A lone tryptophan, at the end of a helix, marks a largely helical site on the integrase regulator RinA from Carnobacteriaceae. This protein is our target, and our binder is a 119-residue nanobody. However plausible they look, all the structures and binding effects here are computed, not measured.

Here is the target: MDKFTKQFIEKQLMDYPKMDEYIMHRRLELKYPIGQEDENIGGSSSGNISNPTERTVMTIHSDKRLTQLEKTKDAIEKVLDTLDTNAYALVELRYWTKPQTRTWVGVAKEIGYSERQCYNVRDLIIENIGKELGMA

Here is the starting nanobody: EVQLVESGGGVVQPGGSLRLSCAASGSSVSLQLTAWYRQAPGKQRELVALILSRGITISADSVKGRFTISRVNAKDTVYLQMNSLRPEDTALYYCYMRVQSRGSFRDYWGQGTLVTVSS

A model of the two together, with the target as the first chain:
Amino acid sequence: MDKFTKQFIEKQLMDYPKMDEYIMHRRLELKYPIGQEDENIGGSSSGNISNPTERTVMTIHSDKRLTQLEKTKDAIEKVLDTLDTNAYALVELRYWTKPQTRTWVGVAKEIGYSERQCYNVRDLIIENIGKELGMA
Amino acid sequence: EVQLVESGGGVVQPGGSLRLSCAASGSSVSLQLTAWYRQAPGKQRELVALILSRGITISADSVKGRFTISRVNAKDTVYLQMNSLRPEDTALYYCYMRVQSRGSFRDYWGQGTLVTVSS
Repeated sequence: MDKFTKQFIEKQLMDYPKMDEYIMHRRLELKYPIGQEDENIGGSSSGNISNPTERTVMTIHSDKRLTQLEKTKDAIEKVLDTLDTNAYALVELRYWTKPQTRTWVGVAKEIGYSERQCYNVRDLIIENIGKELGMA
Repeated sequence: EVQLVESGGGVVQPGGSLRLSCAASGSSVSLQLTAWYRQAPGKQRELVALILSRGITISADSVKGRFTISRVNAKDTVYLQMNSLRPEDTALYYCYMRVQSRGSFRDYWGQGTLVTVSS
């Protein structure tokens, strides 16, 4: 797995607590787009009005960004469900605890891992998420 | 909306004990990270103890062996048992909860409960 793919996956894992917000926000953007096709004031094409609800449903189902967000969330959740208590704590302490993100030395101290164990567990989590997404 | 209700603060002599509780009220929630923080006059707010979503507990060095954090998920309530209290434990104690509701994480703070340790 190359460095850029690892960085991308790590960022997704860091953003996971807000991923449902991102998905909801994207759905709203697709449902209420700025500049609808039907907003043109022409009147002459009124007989070509598509069902707005049907068009919205088709737009949501075909949106690649929304699909990628949902697949990424699902991939992360599948890997999280495989983690033991200490590995899950690593993710919570490193990525999801605010206002301070603990250093890897601090994470290692709190869960009783060596710093090397923390890196190995992190890398395995990232690799497994990548496999779920078809990236490695 | 979730509200945190803290209780159990008060005045106690050195060597005494208190038990703080903090209950989440409102919508049904899934507790993730829960914690107690404290702030003494003129000092920054500091972490006292926390429980991670899967039960690992972490305490500040200054309270290890004296304070115990616990929680009962069925009651959406977190506790702090404080034993062998010292004057330097005097502070306003804040409950913190991260909860999951409809797939999103939300962070909540209590208003604080005062603990005074004096002879």

Numbering runs sequentially along each chain, with no antibody scheme. The binder's CDR2 lies along a target helix, where binder Ser53 hydrogen-bonds to target Glu92, while CDR3 reaches that tryptophan, Trp96. Each candidate adds substitutions to the baseline, our best binder so far, and replaces it only by improving on it.

Start with p.Gln100Lys, at a CDR3 glutamine with no lasting target contact. Is this candidate an improvement over the baseline? Yes, it is predicted to be, and we keep it. Lys100 only grazes target Tyr16 and Glu77, so the benefit may come from placing a positive charge near an acidic patch.

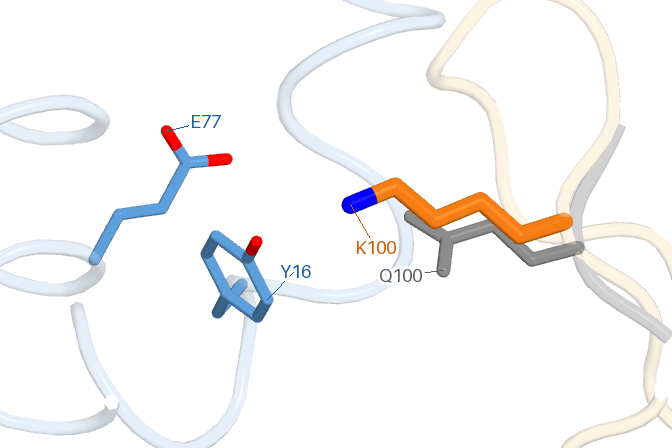
Here is p.Gln100Lys near target Tyr16 and Glu77, with the old side chain gray, the new one orange and target residues blue. Here and below, any dashes link polar atoms that lie close in one sampled model; the text goes by what most predictions agree on, which may be fewer bonds.

In CDR2, Arg54 hydrogen-bonds to the backbone of target Leu83 and rests against Thr85 and Tyr88. Is binding diminished by p.Arg54Phe? Yes, predicted binding is diminished. The ring preserves the packing but cannot donate the hydrogen bond, which probably explains the loss.

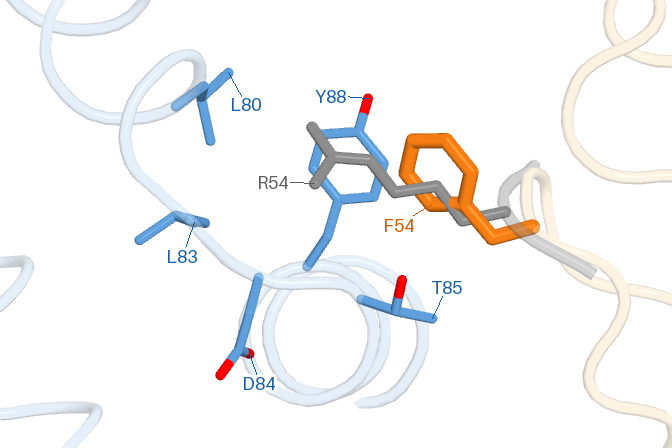
The substitution p.Arg54Phe appears beside target Leu83, Thr85 and Tyr88.

Now combine p.Leu33Tyr, p.Ile56Arg and p.Arg98Pro. Leu33 in CDR1 brushes target Glu92 and Thr97, Ile56 in CDR2 leans on target Thr85, and Arg98 in CDR3 hydrogen-bonds to the backbone of target Trp96. Would this candidate lose grip? Yes, its modelled grip loosens greatly. No reliable binding arrangement emerges, so contacts cannot tell us which substitution is responsible.

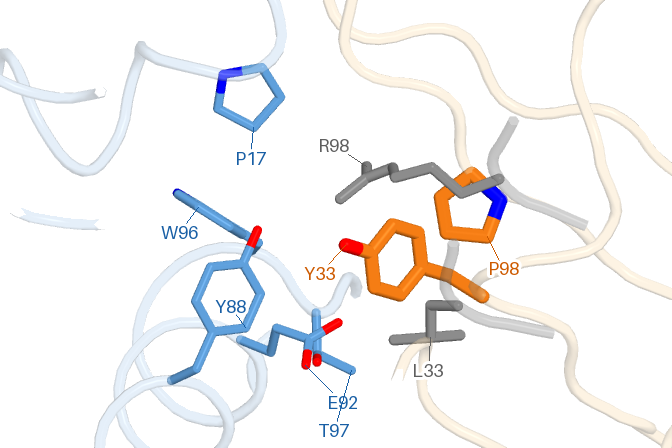
The candidate is laid onto the baseline pose, showing p.Leu33Tyr and p.Arg98Pro near target Glu92, Trp96 and Thr97.

Suppose p.Arg54Asn replaces the arginine bonded to target Leu83, and p.Arg102Val a CDR3 arginine with no stable partner. Would that hurt the binder's grip? Yes, it is expected to weaken binding. The binder shifts: Asn54 touches target Thr85 and hydrogen-bonds to Asn86, while binder Gln32 and Ser53 gain contacts with target Tyr88, and binder Leu33 with target Glu92. These apparently fail to repay the lost backbone bond.

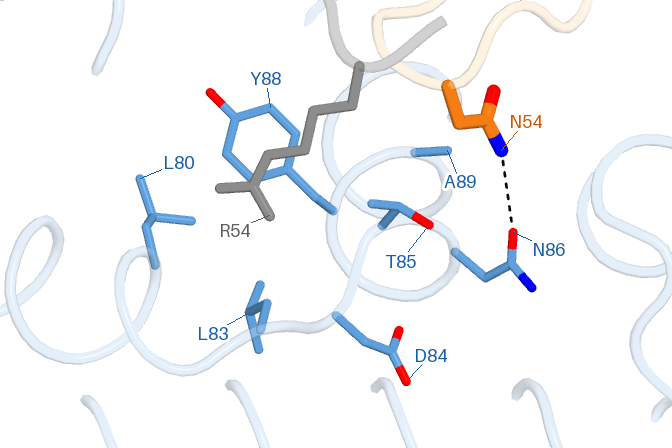
Target Leu83, Thr85, Asn86 and Tyr88 are drawn around p.Arg54Asn.

Consider p.Ile56Ser with p.Gly103Glu, where the isoleucine sits against target Thr85 and the CDR3 glycine skims target Asp20. Is this an improvement? No, the prediction is a large step backward. Ser56 hardly reaches Thr85, and Glu103 lands near another acid, target Glu77. Lost packing and charge repulsion could both contribute.

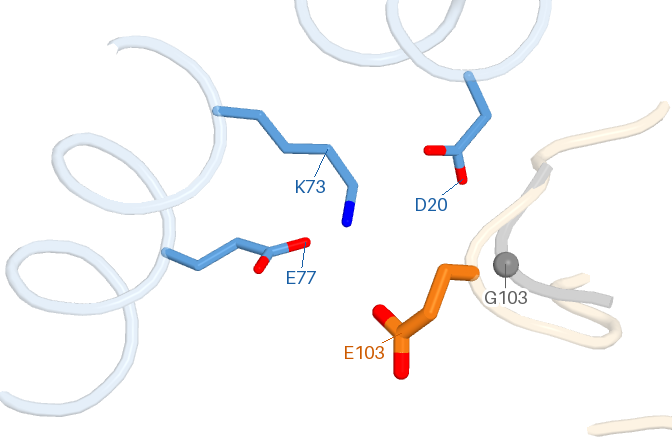
This view shows p.Gly103Glu with target Asp20, Lys73 and Glu77.

Take p.Arg98Leu and p.Gly103Tyr, replacing the arginine bonded to target Trp96 and the glycine beside target Asp20. Is binding diminished? Yes, by the calculation it is. Leu98 only brushes Trp96, while Tyr103 makes a backbone hydrogen bond with target Glu21 and lies against Met24. The tyrosine may cost the loop useful flexibility, but we cannot separate the two effects.

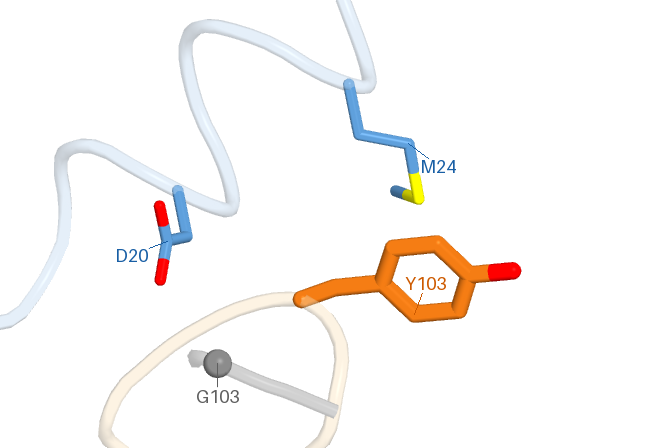
With the old binder laid onto the new pose, p.Gly103Tyr appears near target Asp20 and Met24.

Binder Leu33 lightly contacts target Glu92 and Thr97, and Ser104 in CDR3 holds target Asp20 through packing and a backbone hydrogen bond. With p.Leu33Pro and p.Ser104Phe, would the binder lose grip? Yes, its grip is predicted to loosen. Pro33 grazes Glu92, Phe104 lies against target Asp20 and Glu21, and contacts appear elsewhere with target Glu110 and Trp96. Those contacts leave the loss unexplained, though proline may strain CDR1.

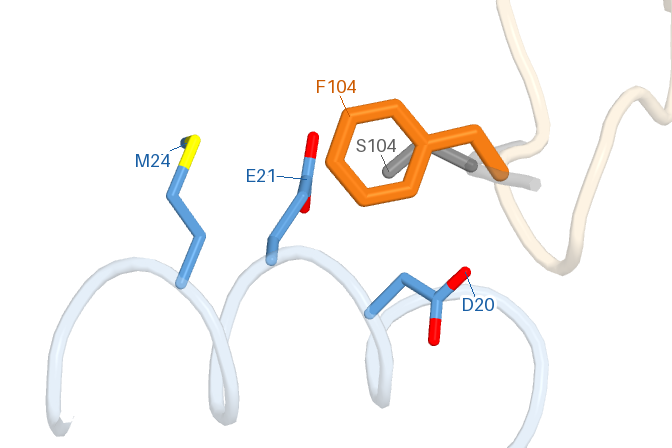
Here p.Ser104Phe is drawn with target Asp20, Glu21 and Met24.

Try p.Arg54Asn, p.Ile58Lys and p.Lys100His together. Arg54 bonds to target Leu83, Ile58 in CDR2 nestles against target Leu93 and Glu110, and Lys100 skims target Tyr16 and Glu77. Would these changes hurt the grip? Yes, predicted binding weakens sharply, and the binder finds no convincing placement. Losing a hydrogen bond while putting a charge against leucine is one possible reason.

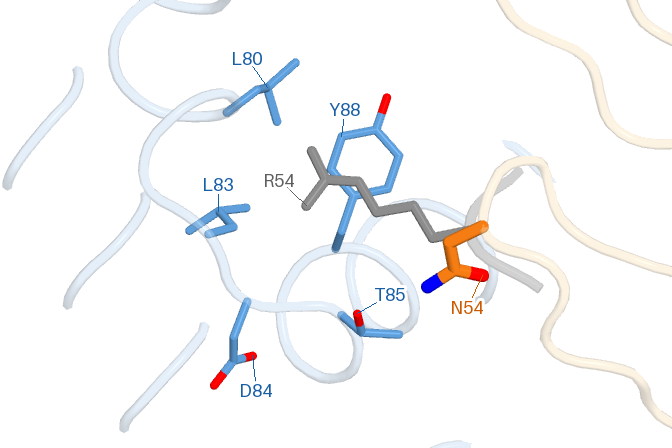
The candidate is laid onto the baseline pose, showing p.Arg54Asn near target Leu83, Thr85 and Tyr88.

Binder Arg102 has no consistent target partner. Is p.Arg102Gly alone an improvement? No, it is predicted to be on par, so the baseline stands. Glycine finds no partner either, suggesting that this side chain contributes little in the present setting.

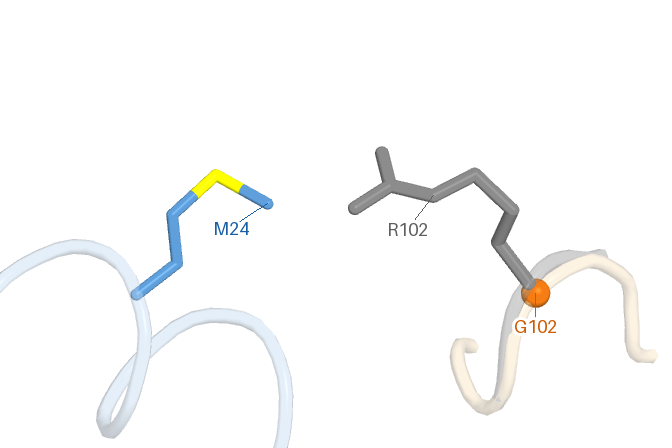
The substitution p.Arg102Gly is shown with target Met24.

Now pair p.Arg102Gly, at that unengaged position, with p.Leu52Pro, at a CDR2 leucine seated against target Ala89, Glu92 and Leu93. Is binding diminished? Yes, computed binding falls steeply, with no dependable pose. Since the glycine alone is neutral, proline is the likely cause, perhaps by removing hydrophobic packing and distorting the loop.

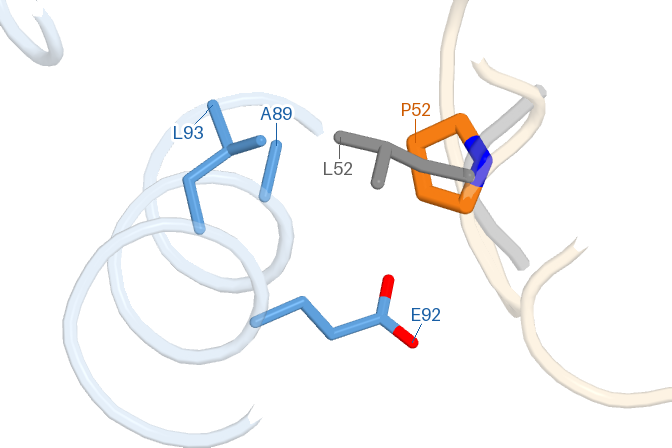
Target Ala89, Glu92 and Leu93 are drawn beside p.Leu52Pro.

Next, p.Ile56Gly, p.Val99Ala and p.Ser104Ala each trim a side chain. The isoleucine meets target Thr85, the CDR3 valine has no regular contact, and the serine engages target Asp20. Would this candidate lose grip? Yes, a looser grip is predicted. Gly56 loses contact, Ala104 scarcely reaches Asp20, and binder Arg54 no longer rests on Thr85. Thinner packing probably accounts for the decline.

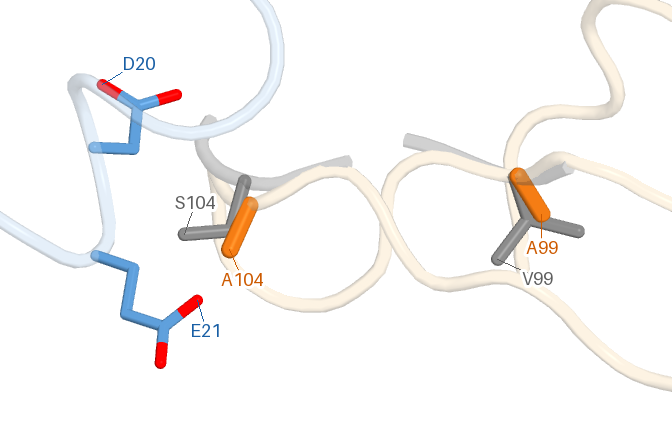
This view shows p.Ser104Ala and p.Val99Ala with target Asp20 and Glu21.

Consider p.Val29Phe, p.Leu33Thr and p.Arg98Leu. Val29 in CDR1 has no lasting contact, Leu33 brushes target Glu92 and Thr97, and Arg98 bonds to target Trp96. Would this combination hurt the grip? No, it is predicted to improve it, and all three substitutions enter the baseline. Thr33 hydrogen-bonds to Glu92, Phe29 stays unengaged, and Leu98 grazes Trp96. Salt bridges also form from binder Lys100 to target Glu92 and from binder Arg102 to target Glu77. Better pairing of these acids plausibly outweighs the lost bond, although no single substitution can claim the credit.

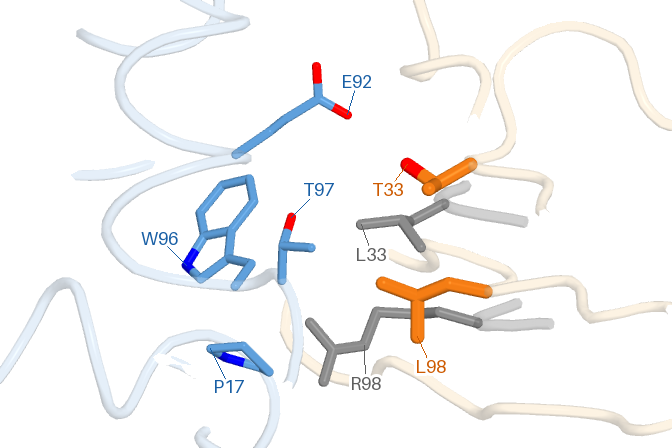
Here p.Arg98Leu and p.Leu33Thr appear with target Pro17, Glu92, Trp96 and Thr97.

Binder Thr33 now bonds to target Glu92, while Leu50 in CDR2 lightly touches Thr97 and Arg102 of the target. Is p.Thr33Pro with p.Leu50Tyr an improvement? No, it is a large predicted step backward, with no trustworthy arrangement of the complex. Proline lacks threonine's hydroxyl and tyrosine may crowd the interface, so either could contribute.

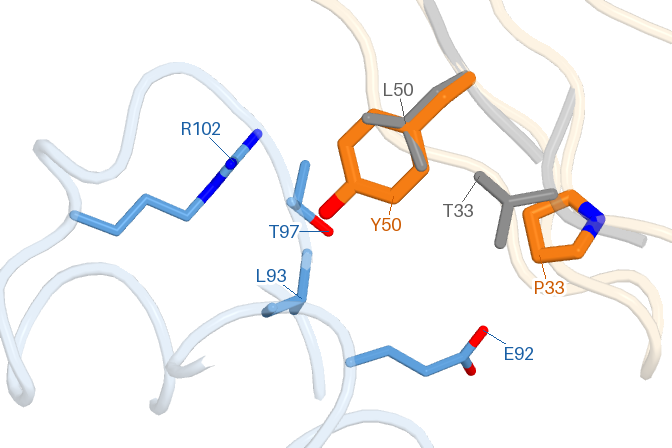
The candidate is laid onto the baseline pose, showing p.Leu50Tyr and p.Thr33Pro near target Glu92, Leu93, Thr97 and Arg102.

Take p.Ile58Val with p.Arg102Gly. The isoleucine sits against target Leu93 and Glu110, and the arginine now forms salt bridges with target Glu77 and Asp81. Is binding diminished? No, predicted binding is enhanced, and we keep both. Val58 preserves the packing. The arginine's bridges disappear, but the backbones of binder Gly102 and Gly103 hydrogen-bond to target Tyr16 and Asp20, respectively. Glycine may let CDR3 settle closer, yet it is neutral on the earlier baseline, so the gain may depend on the valine or the intervening substitutions.

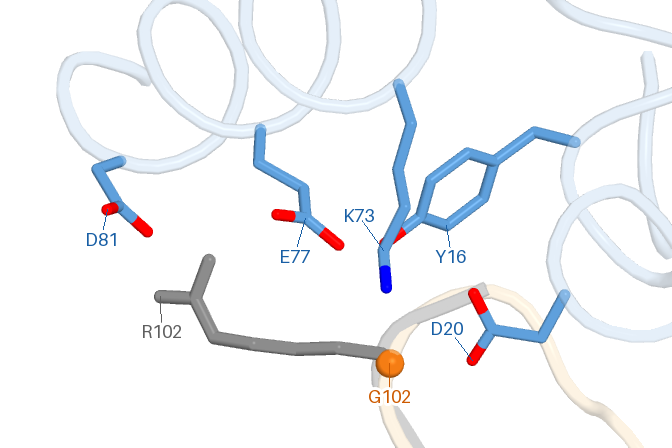
Target Tyr16, Asp20, Glu77 and Asp81 are drawn around p.Arg102Gly.

Now combine p.Val58Ser, p.Ser104Gln and p.Phe105Leu. The valine contacts target Leu93 and Glu110, and the serine target Asp20. Phe105 in CDR3 fits against target Tyr16, Pro17 and Trp96, with a backbone bond to Pro17. Would the binder lose grip? Yes, its modelled grip loosens greatly. It adopts a different pose, with Ser58 grazing target Glu21, Gln104 grazing target His61, and Leu105 against target Glu70. Shrinking two hydrophobic contacts together may undo the original fit.

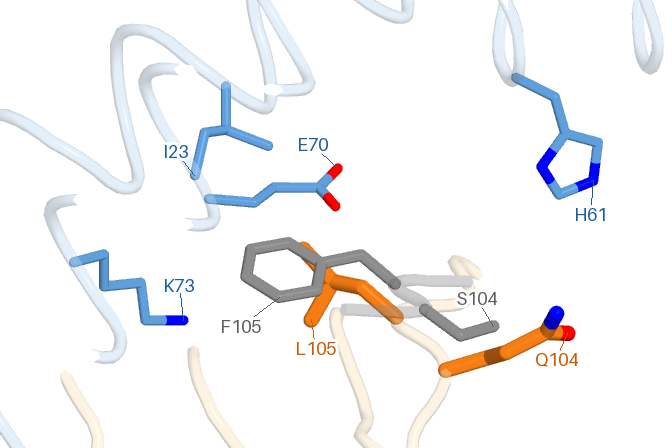
With the old binder laid onto the new pose, p.Phe105Leu and p.Ser104Gln appear near target Ile23, His61, Glu70 and Lys73.

The best design overall carries p.Val29Phe, p.Leu33Thr, p.Ile58Val, p.Arg98Leu, p.Gln100Lys and p.Arg102Gly. It is predicted to bind far better than the starting nanobody, with a confidently modelled interface.

Here is its sequence: EVQLVESGGGVVQPGGSLRLSCAASGSSFSLQTTAWYRQAPGKQRELVALILSRGITVSADSVKGRFTISRVNAKDTVYLQMNSLRPEDTALYYCYMLVKSGGSFRDYWGQGTLVTVSS

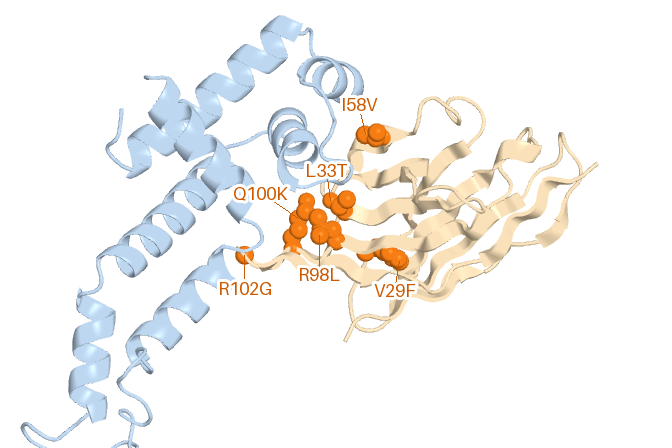
The whole final complex shows the target in pale blue and the binder in pale orange, with side chains that differ from the start as orange spheres.

So what does this target want? The predictions favor surrounding its Glu92 with polar partners: hydroxyls from binder Thr33 and Ser53, and a positive charge from Lys100. Along the same target helix, they favor aliphatic side chains at binder positions 52, 56 and 58, plus an arginine at 54 to reach the backbone of target Leu83.

In CDR3, they favor glycines at 102 and 103 and a small serine at 104, lying close to target Tyr16, Met19 and Asp20, followed by an aromatic Phe105 against target Tyr16, Pro17 and Trp96. Binder Tyr37 and Asp107 engage target Lys98, binder Leu47 meets target Pro99, and binder Lys64 pairs with target Glu110, though no candidate tests these positions.

The predictions argue most directly against replacing binder Arg54 or putting proline at 52. With less certainty, because the substitutions come in groups, they also discourage proline at binder positions 33 and 98, an acid near target Glu77, and stripping the hydrophobic side chains from CDR2.